# Side-chain replacements in an antibody Fv modeled against a Siccibacter DUF3828 protein

Target, a DUF3828 domain-containing protein from Siccibacter: MIRISYLLLLLPTSVMATSGNKEPQQTAVEFNHWYLSQVELNIEPNYTSREMKKYVTTATREKLQRITDQEQQSGDALYDADYFIKSQYVDDDWSEKVTVLSADRDPVCLTVKIAFGAKQAHVVADCMVFENGLWKIESVTNIK

Starting Fv: VH: EVQLQESGAELMKPGASVKISCKATGYDDYPLDIEWIKQRPGHSLEWIGEIHVFTGITYYNEKVKGKVTFTADASSNTAYMQLSSLTSEDSAVYYCARKHDGFDYWGQGTTLTVSS VL: DIELTQSPATLSVTPGDSVSLSCRASQSVSRYIHWYQQKSHESPRLLIKYASFLQSGIPSRFSGSGSGTDFTLSINSVETEDFGVYFCQQSKGDITTFGGGTKLDIK

Co-folded model of the target and the binder:
Amino acid sequence: MIRISYLLLLLPTSVMATSGNKEPQQTAVEFNHWYLSQVELNIEPNYTSREMKKYVTTATREKLQRITDQEQQSGDALYDADYFIKSQYVDDDWSEKVTVLSADRDPVCLTVKIAFGAKQAHVVADCMVFENGLWKIESVTNIK
Amino acid sequence: EVQLQESGAELMKPGASVKISCKATGYDDYPLDIEWIKQRPGHSLEWIGEIHVFTGITYYNEKVKGKVTFTADASSNTAYMQLSSLTSEDSAVYYCARKHDGFDYWGQGTTLTVSS
Amino acid sequence: DIELTQSPATLSVTPGDSVSLSCRASQSVSRYIHWYQQKSHESPRLLIKYASFLQSGIPSRFSGSGSGTDFTLSINSVETEDFGVYFCQQSKGDITTFGGGTKLDIK
């Protein structure tokens, strides 16, 4: 694991001061590396797992569990693409190449933009909030 | 390529404490979840527990309750395992490993010998 | 704890033989089984992850199969470098566990 020291160079100092010993950008990078590797292997998400609880808020995990149960019960997709990746597929280098493009405060959360792959052609925005002493993903939106 | 380097062999007396280190280098931005595994001579592998280096979050096998403490130094990518109140039952090789879809990288092992 | 039972305990073969090693779980672990090889005086090495996915750098003569409670590691045409002990590991439960191992010996 390359130390997130290059990610620290991308963060404003004030974010460091509010997050204890772990930055929200580091959470987002670690989650996406892990999550993309699971998707590559067709491992279905487990929203009660230790990993999901470490990275994703309770509200979002419960929402996604309800949606997954509805999709399995009906056989119909309620989302066009994977919630976290915002894509129907994963390219070969996405799980290994996860890059923070920016971190911006807004009234709701700290928004971290993350690119997948060396070409950085796919970008999501992770809305990061502080829950139970950790920065966690509350929501994800597609940027491009 | 990720490499895990453990501290050197230890010869200890019963009742003492020892701290074994596991330093990760060549690391690739994947979460640094360090697993600790015990192997006594001629025995299988026994999982001791896990520490997530950046957050310090720990999980212990219930069988090691009160025996083992994990700590970490995120700035140096180093995990530590402390064994307390050593007995001859603690004599073993102790491995650290990284979890990435199984345990994909292993340290070289630290031999602990506890003898009176 | 989820118990893993490996059989046989020892398997003696001639290089070139094809073999299958069994791992059985006391309850379903879905596909959360991983296989390791340990040679004398070495650390374990990951061979197969999630029952059937070959780890990068592992020769294609290794393969894994199974789901639920019964799992198999297969070696097609054993080579001299393959002798050692093989362990299965489950990662489904909160407490991860290993099997007792199968020793692959030269006949």
């Amino acid at each position: 694991m390359i130390r997130i020291s290059y990610l620290l160079l991308l963060l404003p100092t004030s974010v460091m001061a509010t997050s204890g010993n772990k930055e929200p950008q580091q959470t987002a990078v670690e989650f996406n590396h892990w999550y993309l590797s699971q998707v590559e292997l067709n491992i279905e998400p487990n929203y009660t797992s230790r990993e999901m609880k470490k990275y994703v808020t309770t509200a979002t995990r419960e929402k996604l569990q309800r949606i997954t149960d509805q999709e399995q019960q009906s056989g119909d997709a309620l989302y066009d693409a994977d919630y976290f990746i915002k894509s129907q597929y994963v390219d070969d280098d996405w799980s290994e190449k996860v890059t923070v493009l920016s971190a911006d405060r807004d009234p709701v959360c700290l928004t971290v933009k993350i690119a997948f792959g060396a070409k950085q052609a796919h970008v999501v925005a992770d809305c990061m909030v502080f829950e139970n002493g950790l920065w966690k993903i509350e929501s994800v939106t597609n940027i491009k | 390529e990720v490499q895990l380097q453990e501290s050197g062999a230890e010869l200890m007396k019963p009742g003492a404490s020892v701290k074994i280190s596991c330093k990760a280098t060549g690391y690739d931005d994947y979460p640094l979840d360090i697993e600790w595994i015990k192997q006594r001579p001629g025995h299988s592998l026994e999982w001791i527990g896990e520490i997530h280096v950046f957050t310090g979050i720990t999980y212990y096998n219930e069988k090691v309750k009160g025996k083992v403490t994990f700590t970490a130094d995120a700035s140096s990518n180093t995990a530590y395992m402390q064994l307390s109140s050593l007995t001859s039952e603690d004599s073993a090789v102790y491995y650290c490993a990284r979890k990435h879809d199984g345990f994909d990288y292993w340290g070289q092992g630290t031999t602990l010998t506890v003898s009176s | 704890d989820i118990e893993l039972t490996q059989s046989p305990a020892t398997l003696s073969v001639t290089p070139g033989d094809s073999v299958s090693l069994s791992c059985r779980a006391s309850q379903s672990v879905s596909r959360y089984i991983h296989w390791y090889q340990q040679k004398s005086h070495e650390s374990p090495r990951l061979l197969i992850k999630y029952a059937s996915f070959l780890q990068s750098g592992i020769p294609s003569r290794f393969s894994g199969s199974g789901s639920g409670t019964d799992f198999t590691l297969s070696i097609n045409s054993v080579e001299t470098e393959d002798f050692g002990v093989y362990f299965c590991q489950q990662s489904k439960g909160d407490i991860t566990t290993f099997g007792g191992g199968t020793k692959l010996d030269i006949k």

The heavy-chain loops meet a helical face of the target bearing E30, H33 and W34, the charged group R50, E51 and K54, and L134 on a strand. The light chain lies against target Q38, L41 and the loop residue I43. Numbering is sequential along each chain.

All structures and binding outcomes here are computed, and none has been measured. Each mutant is compared with the parent, the best design up to that point.

## 1. Heavy-chain D29Q

D29Q is expected to leave the complex about as stable as before. Glutamine keeps aspartate's contact with target H33 and adds a hydrogen bond, but the pose shifts and contacts with target W34 and Q26 disappear, perhaps cancelling the gain. The parent stays.

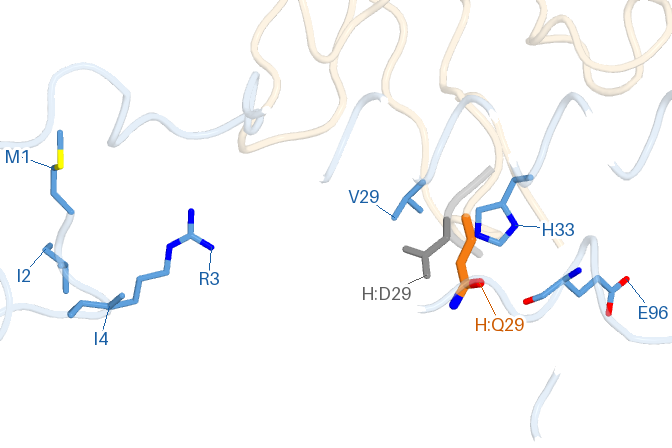
Heavy-chain D29Q near target V29 and H33, with the old side chain gray, the new one orange and target residues blue. Throughout, dashed lines are the polar contacts of just the one model drawn; some don't hold up in repeat predictions, and the text doesn't count them.

## 2. Heavy-chain H52E

The verdict on H52E is sharply reduced predicted binding. Histidine hydrogen-bonds to target E30 and rests against K54; with glutamate, no reliable pose emerges. Placing one carboxylate beside another is the likely cause, and the mutant is dropped.

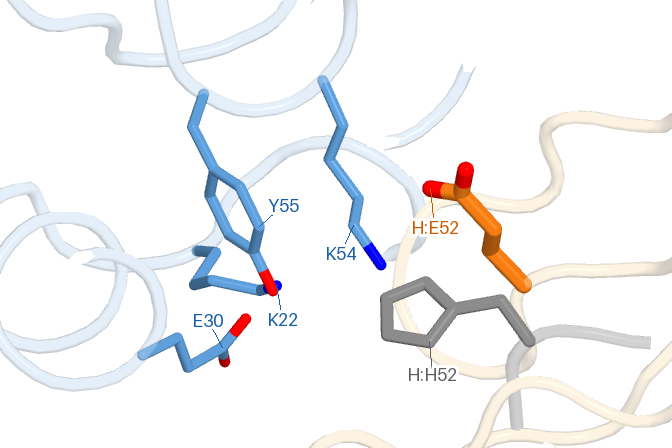
Heavy-chain H52E with target E30, K54 and Y55.

## 3. Heavy-chain Y27W/P31Y

The modeled complex suggests that Y27W/P31Y hardly changes binding. Position 27 only grazes the target with either ring. Tyrosine 31 retains proline's contact with target E30 and reaches W34, but the shifted pose sacrifices heavy-chain Y30's own contact with W34. Neither replacement is kept.

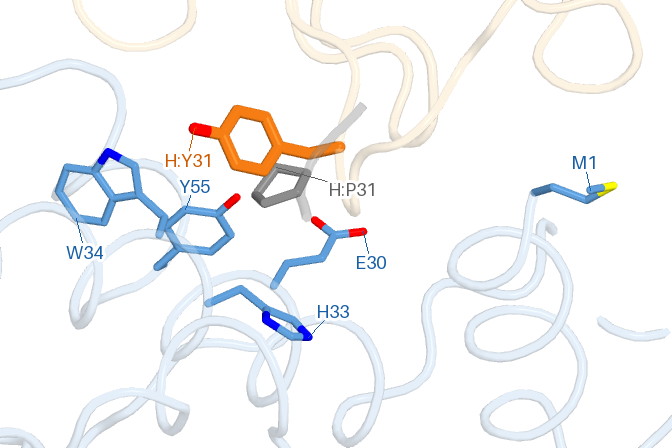
Heavy-chain P31Y with target E30, H33 and W34.

## 4. Heavy-chain Y59F

Calculations indicate that Y59F is roughly neutral toward complex formation. The ring still lies against target R50 and, in a shifted pose, also meets K54. The hydroxyl appears dispensable, and the parent is unchanged.

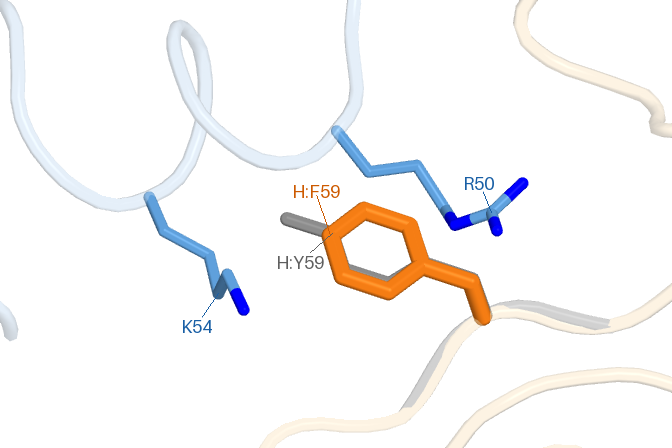
Heavy-chain Y59F with target R50 and K54, the old binder superposed on the new pose.

## 5. Heavy-chain F54E/H100F

F54E/H100F is expected to strengthen the complex and becomes the parent. Position 54 trades contact with target I4 for K22 and gains a hydrogen bond to its neighbor Q26. Where histidine 100 merely brushed target S37, phenylalanine covers H33, W34 and S37, a surface suited to an aromatic ring. The pose also moves, and the credit cannot be divided.

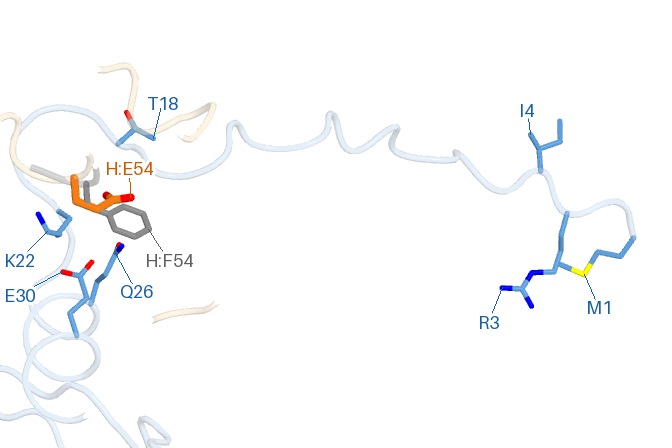
Heavy-chain F54E with target I4, K22 and Q26.

## 6. Heavy-chain T55K

The verdict on T55K is much weaker predicted binding, so threonine stays. Lysine gains a hydrogen bond to target T27 but abandons L134, while heavy-chain D29 loses its bond to target H33. A long, charged side chain seems a poor substitute for a compact one beside leucine.

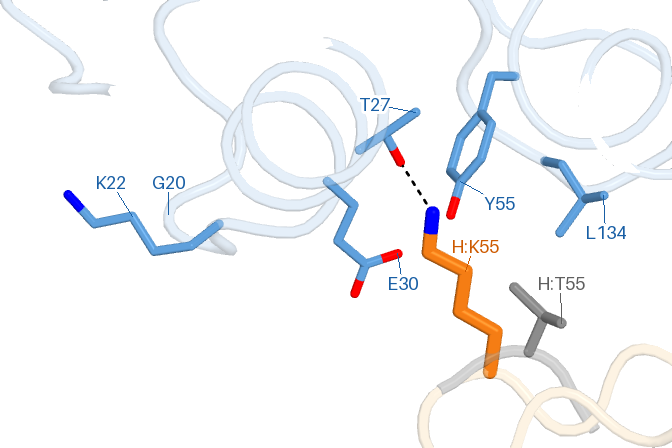
Heavy-chain T55K with target T27 and L134.

## 7. Heavy-chain D29S/D101A

The model suggests that D29S/D101A loosens binding greatly, and both are discarded. Serine 29 scarcely reaches target H33, to which aspartate was hydrogen-bonded. Alanine 101 gives up hydrogen bonds to target S37 and Q38 and contact with L41. Either shortening could be responsible.

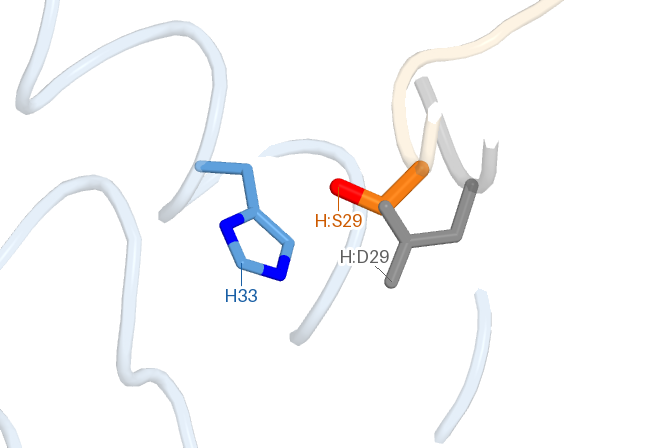
Heavy-chain D29S with target H33, the old binder superposed on the new pose.

## 8. Light-chain D94I

Calculations indicate that D94I strongly disfavors the complex, and it is rejected. The backbone hydrogen bond to target R50 survives, and isoleucine adds contact with R50 and K53, so local contacts do not explain the loss. Removing negative charge near these basic residues may matter, as may lost heavy-chain contacts with target H33.

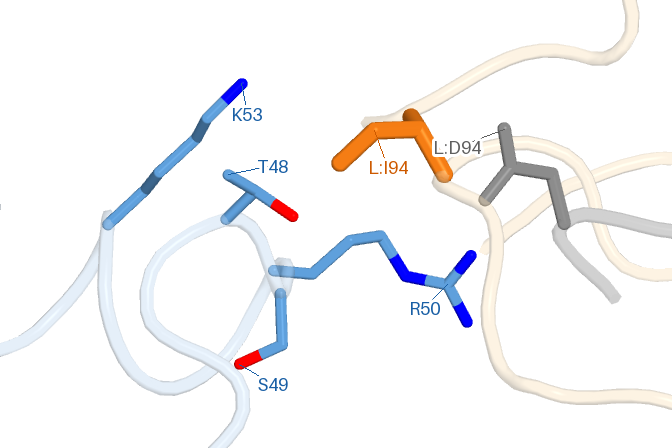
Light-chain D94I with target R50 and K53.

## 9. Heavy-chain D101E with light-chain R31I

This pair is expected to leave binding essentially unchanged and is not adopted. Glutamate 101 preserves the hydrogen bonds to target S37 and Q38, though not the L41 contact. Isoleucine 31 forfeits arginine's bonds to the backbone of target L41 and N42, which therefore seem nonessential.

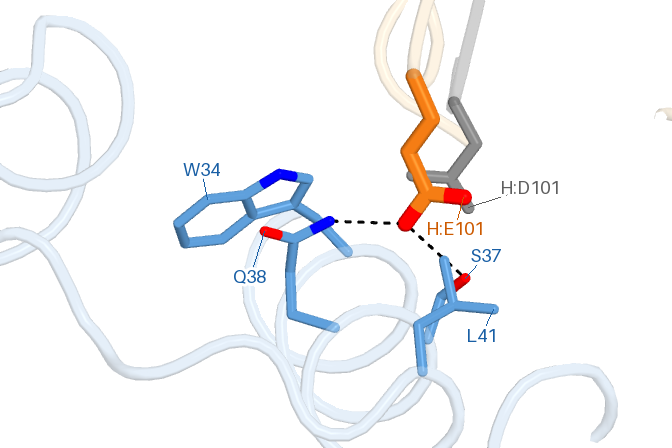
Heavy-chain D101E with target S37, Q38 and L41.

## 10. Light-chain F53H

The verdict on F53H is improved predicted binding, making it the parent. Histidine keeps a flat ring against target L41 and adds a hydrogen bond to its backbone, which phenylalanine cannot offer. That bond plausibly explains the gain.

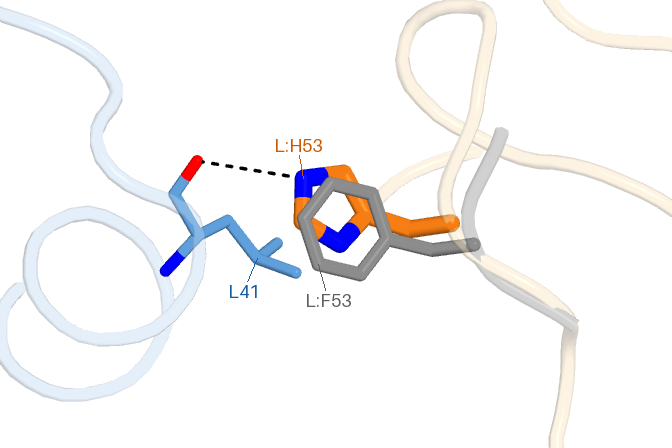
Light-chain F53H with target L41.

## 11. Heavy-chain D101H with light-chain Y50F

The modeled complex suggests that this pair tightens binding, and both replacements carry forward. Histidine 101 keeps the hydrogen bond to target S37, adds bonds to the side chain and backbone of W34, and nestles against W34 and Q38. Phenylalanine 50 still contacts target L41 and I43, and now lies against Q38. Both positions lose their hydrogen bonds to Q38, and light-chain H53 loses its recent backbone bond. The closer fit around target W34 may compensate, but neither replacement is tested alone.

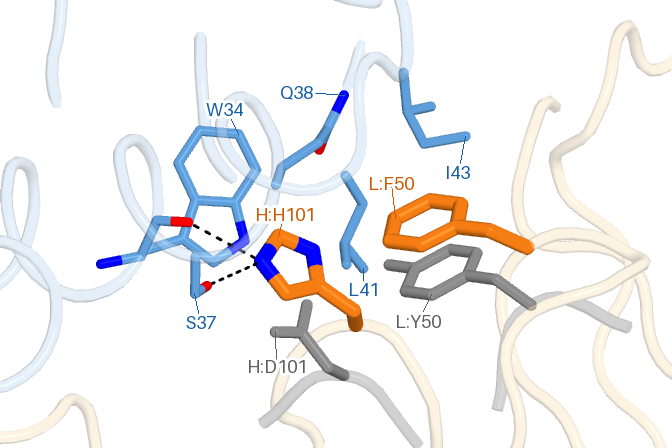
Heavy-chain D101H and light-chain Y50F with target W34, S37, Q38, L41 and I43.

## 12. Light-chain T96D

Calculations indicate that T96D is about neutral, so the parent stands. Aspartate turns a glancing contact with target R50 into a salt bridge, but the pose shifts and heavy-chain D29 loses its bond to target H33. With heavy-chain E35 already paired to R50, another acid may add little.

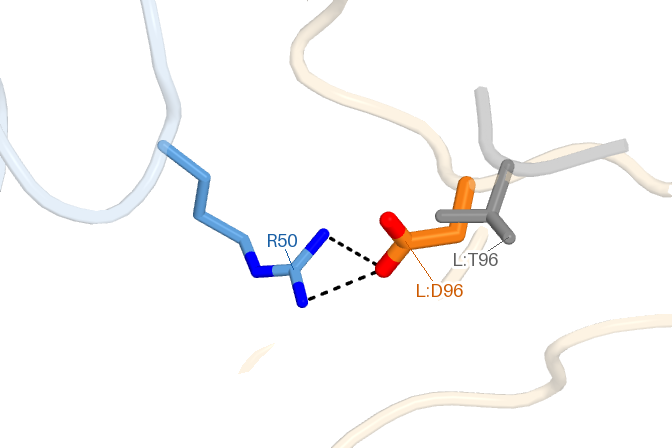
Light-chain T96D with target R50.

## 13. Heavy-chain P31A

P31A is expected to make little difference to the complex and is not retained. Alanine only skims target E30, where proline sat closely, and hydrogen bonds lost in the heavy chain accompany others regained in the light chain. Together with the earlier tyrosine, this suggests a tolerant position.

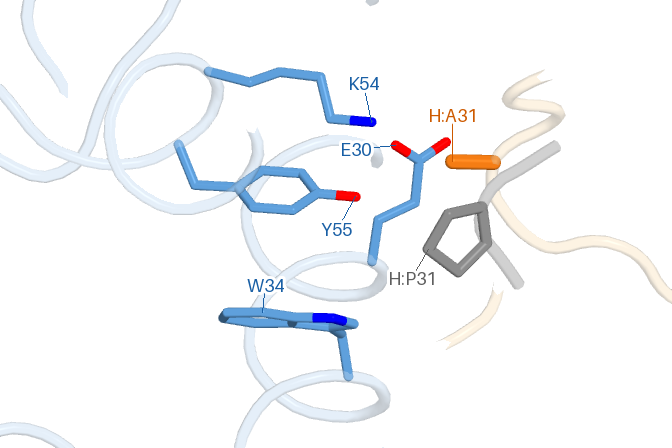
Heavy-chain P31A with target E30, K54 and Y55.

## 14. Light-chain Y32G

The verdict on Y32G is greatly reduced predicted binding. Tyrosine lies against target I43 and N46 and hydrogen-bonds to Q38 and the backbone of E44 and N46. Glycine makes no lasting contact, apparently releasing an anchor on this loop. Tyrosine remains.

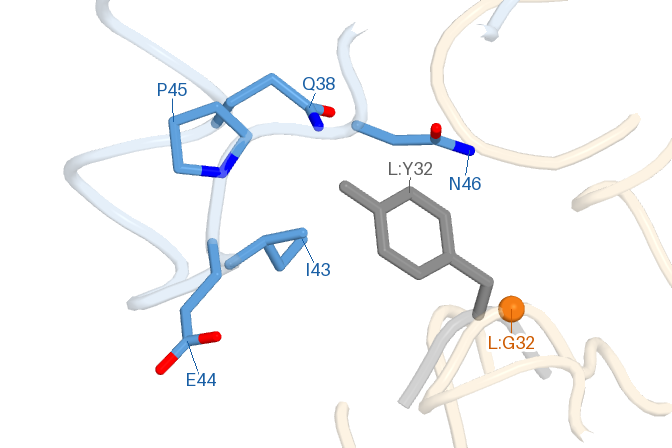
Light-chain Y32G with target Q38, I43, E44 and N46.

## 15. Heavy-chain E54R

The model suggests that E54R tightens binding, and it becomes the parent. Glutamate lay against target K22 and Q26. Arginine retains Q26, forms salt bridges with E23 and E30, and hydrogen-bonds to T27. Its reach and positive charge appear to suit this acidic patch better.

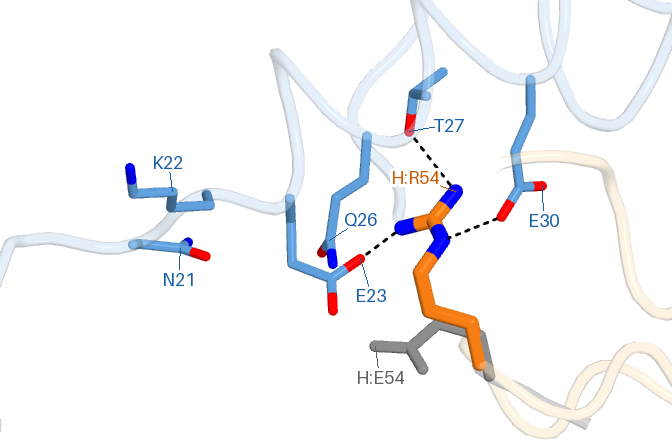
Heavy-chain E54R with target E23, Q26, T27 and E30.

## 16. Heavy-chain F100G with light-chain D94V

Calculations indicate that this pair disfavors the complex, and it is set aside. Glycine 100 vacates target H33, W34 and S37, and heavy-chain H101 loses a hydrogen bond to W34. Valine 94 keeps the backbone bond to target R50 and touches that residue but, like isoleucine, removes the charge. Both replacements may contribute.

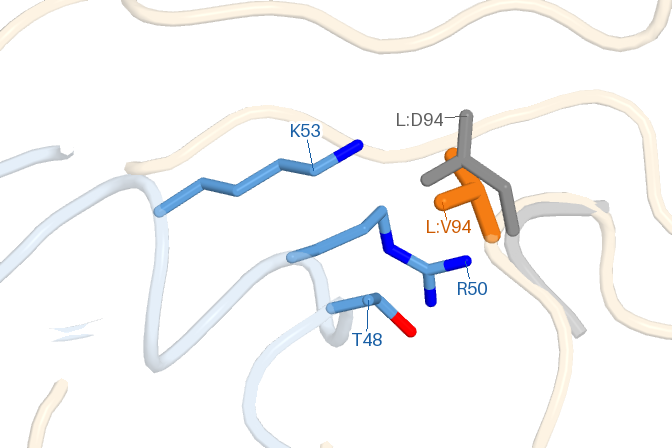
Light-chain D94V with target R50 and K53.

## 17. Heavy-chain E50V/F100S

E50V/F100S is expected to weaken the complex, so the parent is kept. Valine 50 gives up the salt bridge to target R50, although it also removes an acid near E51. Serine 100, like glycine, loses hold of target H33, W34 and S37. Both mutants lacking this ring fare worse, but each carries a second replacement.

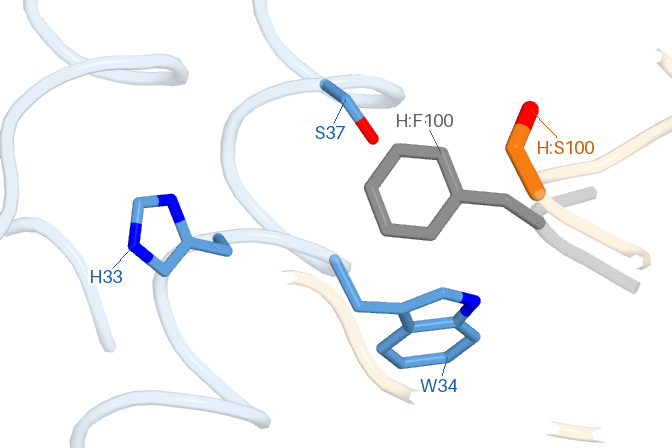
Heavy-chain F100S with target H33, W34 and S37.

## The resulting design and what the target favors

Mutant 15 is the best overall, with a confidently modeled interface and far better predicted binding than the starting Fv. It carries heavy-chain F54R/H100F/D101H and light-chain Y50F/F53H.

Final Fv: VH: EVQLQESGAELMKPGASVKISCKATGYDDYPLDIEWIKQRPGHSLEWIGEIHVRTGITYYNEKVKGKVTFTADASSNTAYMQLSSLTSEDSAVYYCARKFHGFDYWGQGTTLTVSS VL: DIELTQSPATLSVTPGDSVSLSCRASQSVSRYIHWYQQKSHESPRLLIKFASHLQSGIPSRFSGSGSGTDFTLSINSVETEDFGVYFCQQSKGDITTFGGGTKLDIK

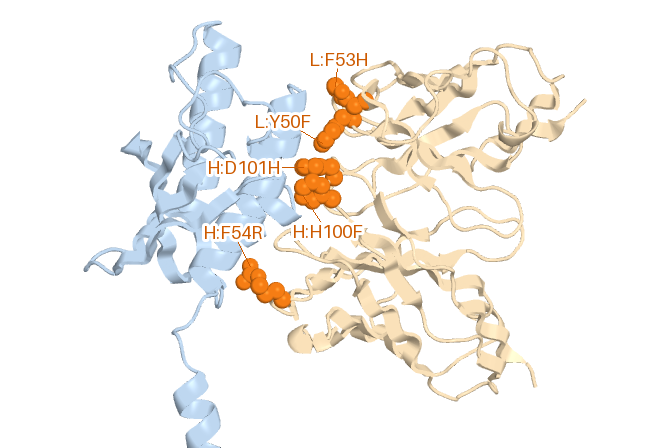
The final complex, with the target pale blue, the binder pale orange and side chains that differ from the start as orange spheres.

In the heavy chain, the predictions favor arginine at 54 for target E23 and E30, histidine at 52 to hydrogen-bond to E30, and compact threonine at 55 beside L134. Around target H33, W34 and S37, they favor an aromatic ring at 100 and a hydrogen-bonding side chain at 101, although that evidence comes from paired replacements. Heavy-chain positions 31 and 59 tolerate the changes tried.

In the light chain, they favor tyrosine at 32 against the target's I43–N46 loop, rings at 50 and 53 beside L41, with histidine preferred at 53, and aspartate at 94 near R50.

The predictions argue against an acid at heavy-chain 52, lysine at heavy-chain 55, a hydrophobic residue at light-chain 94, and stripping back the side chains that reach the target's W34 helix or I43 loop. An added hydrogen bond or salt bridge offers little predicted benefit when contacts elsewhere are lost in exchange.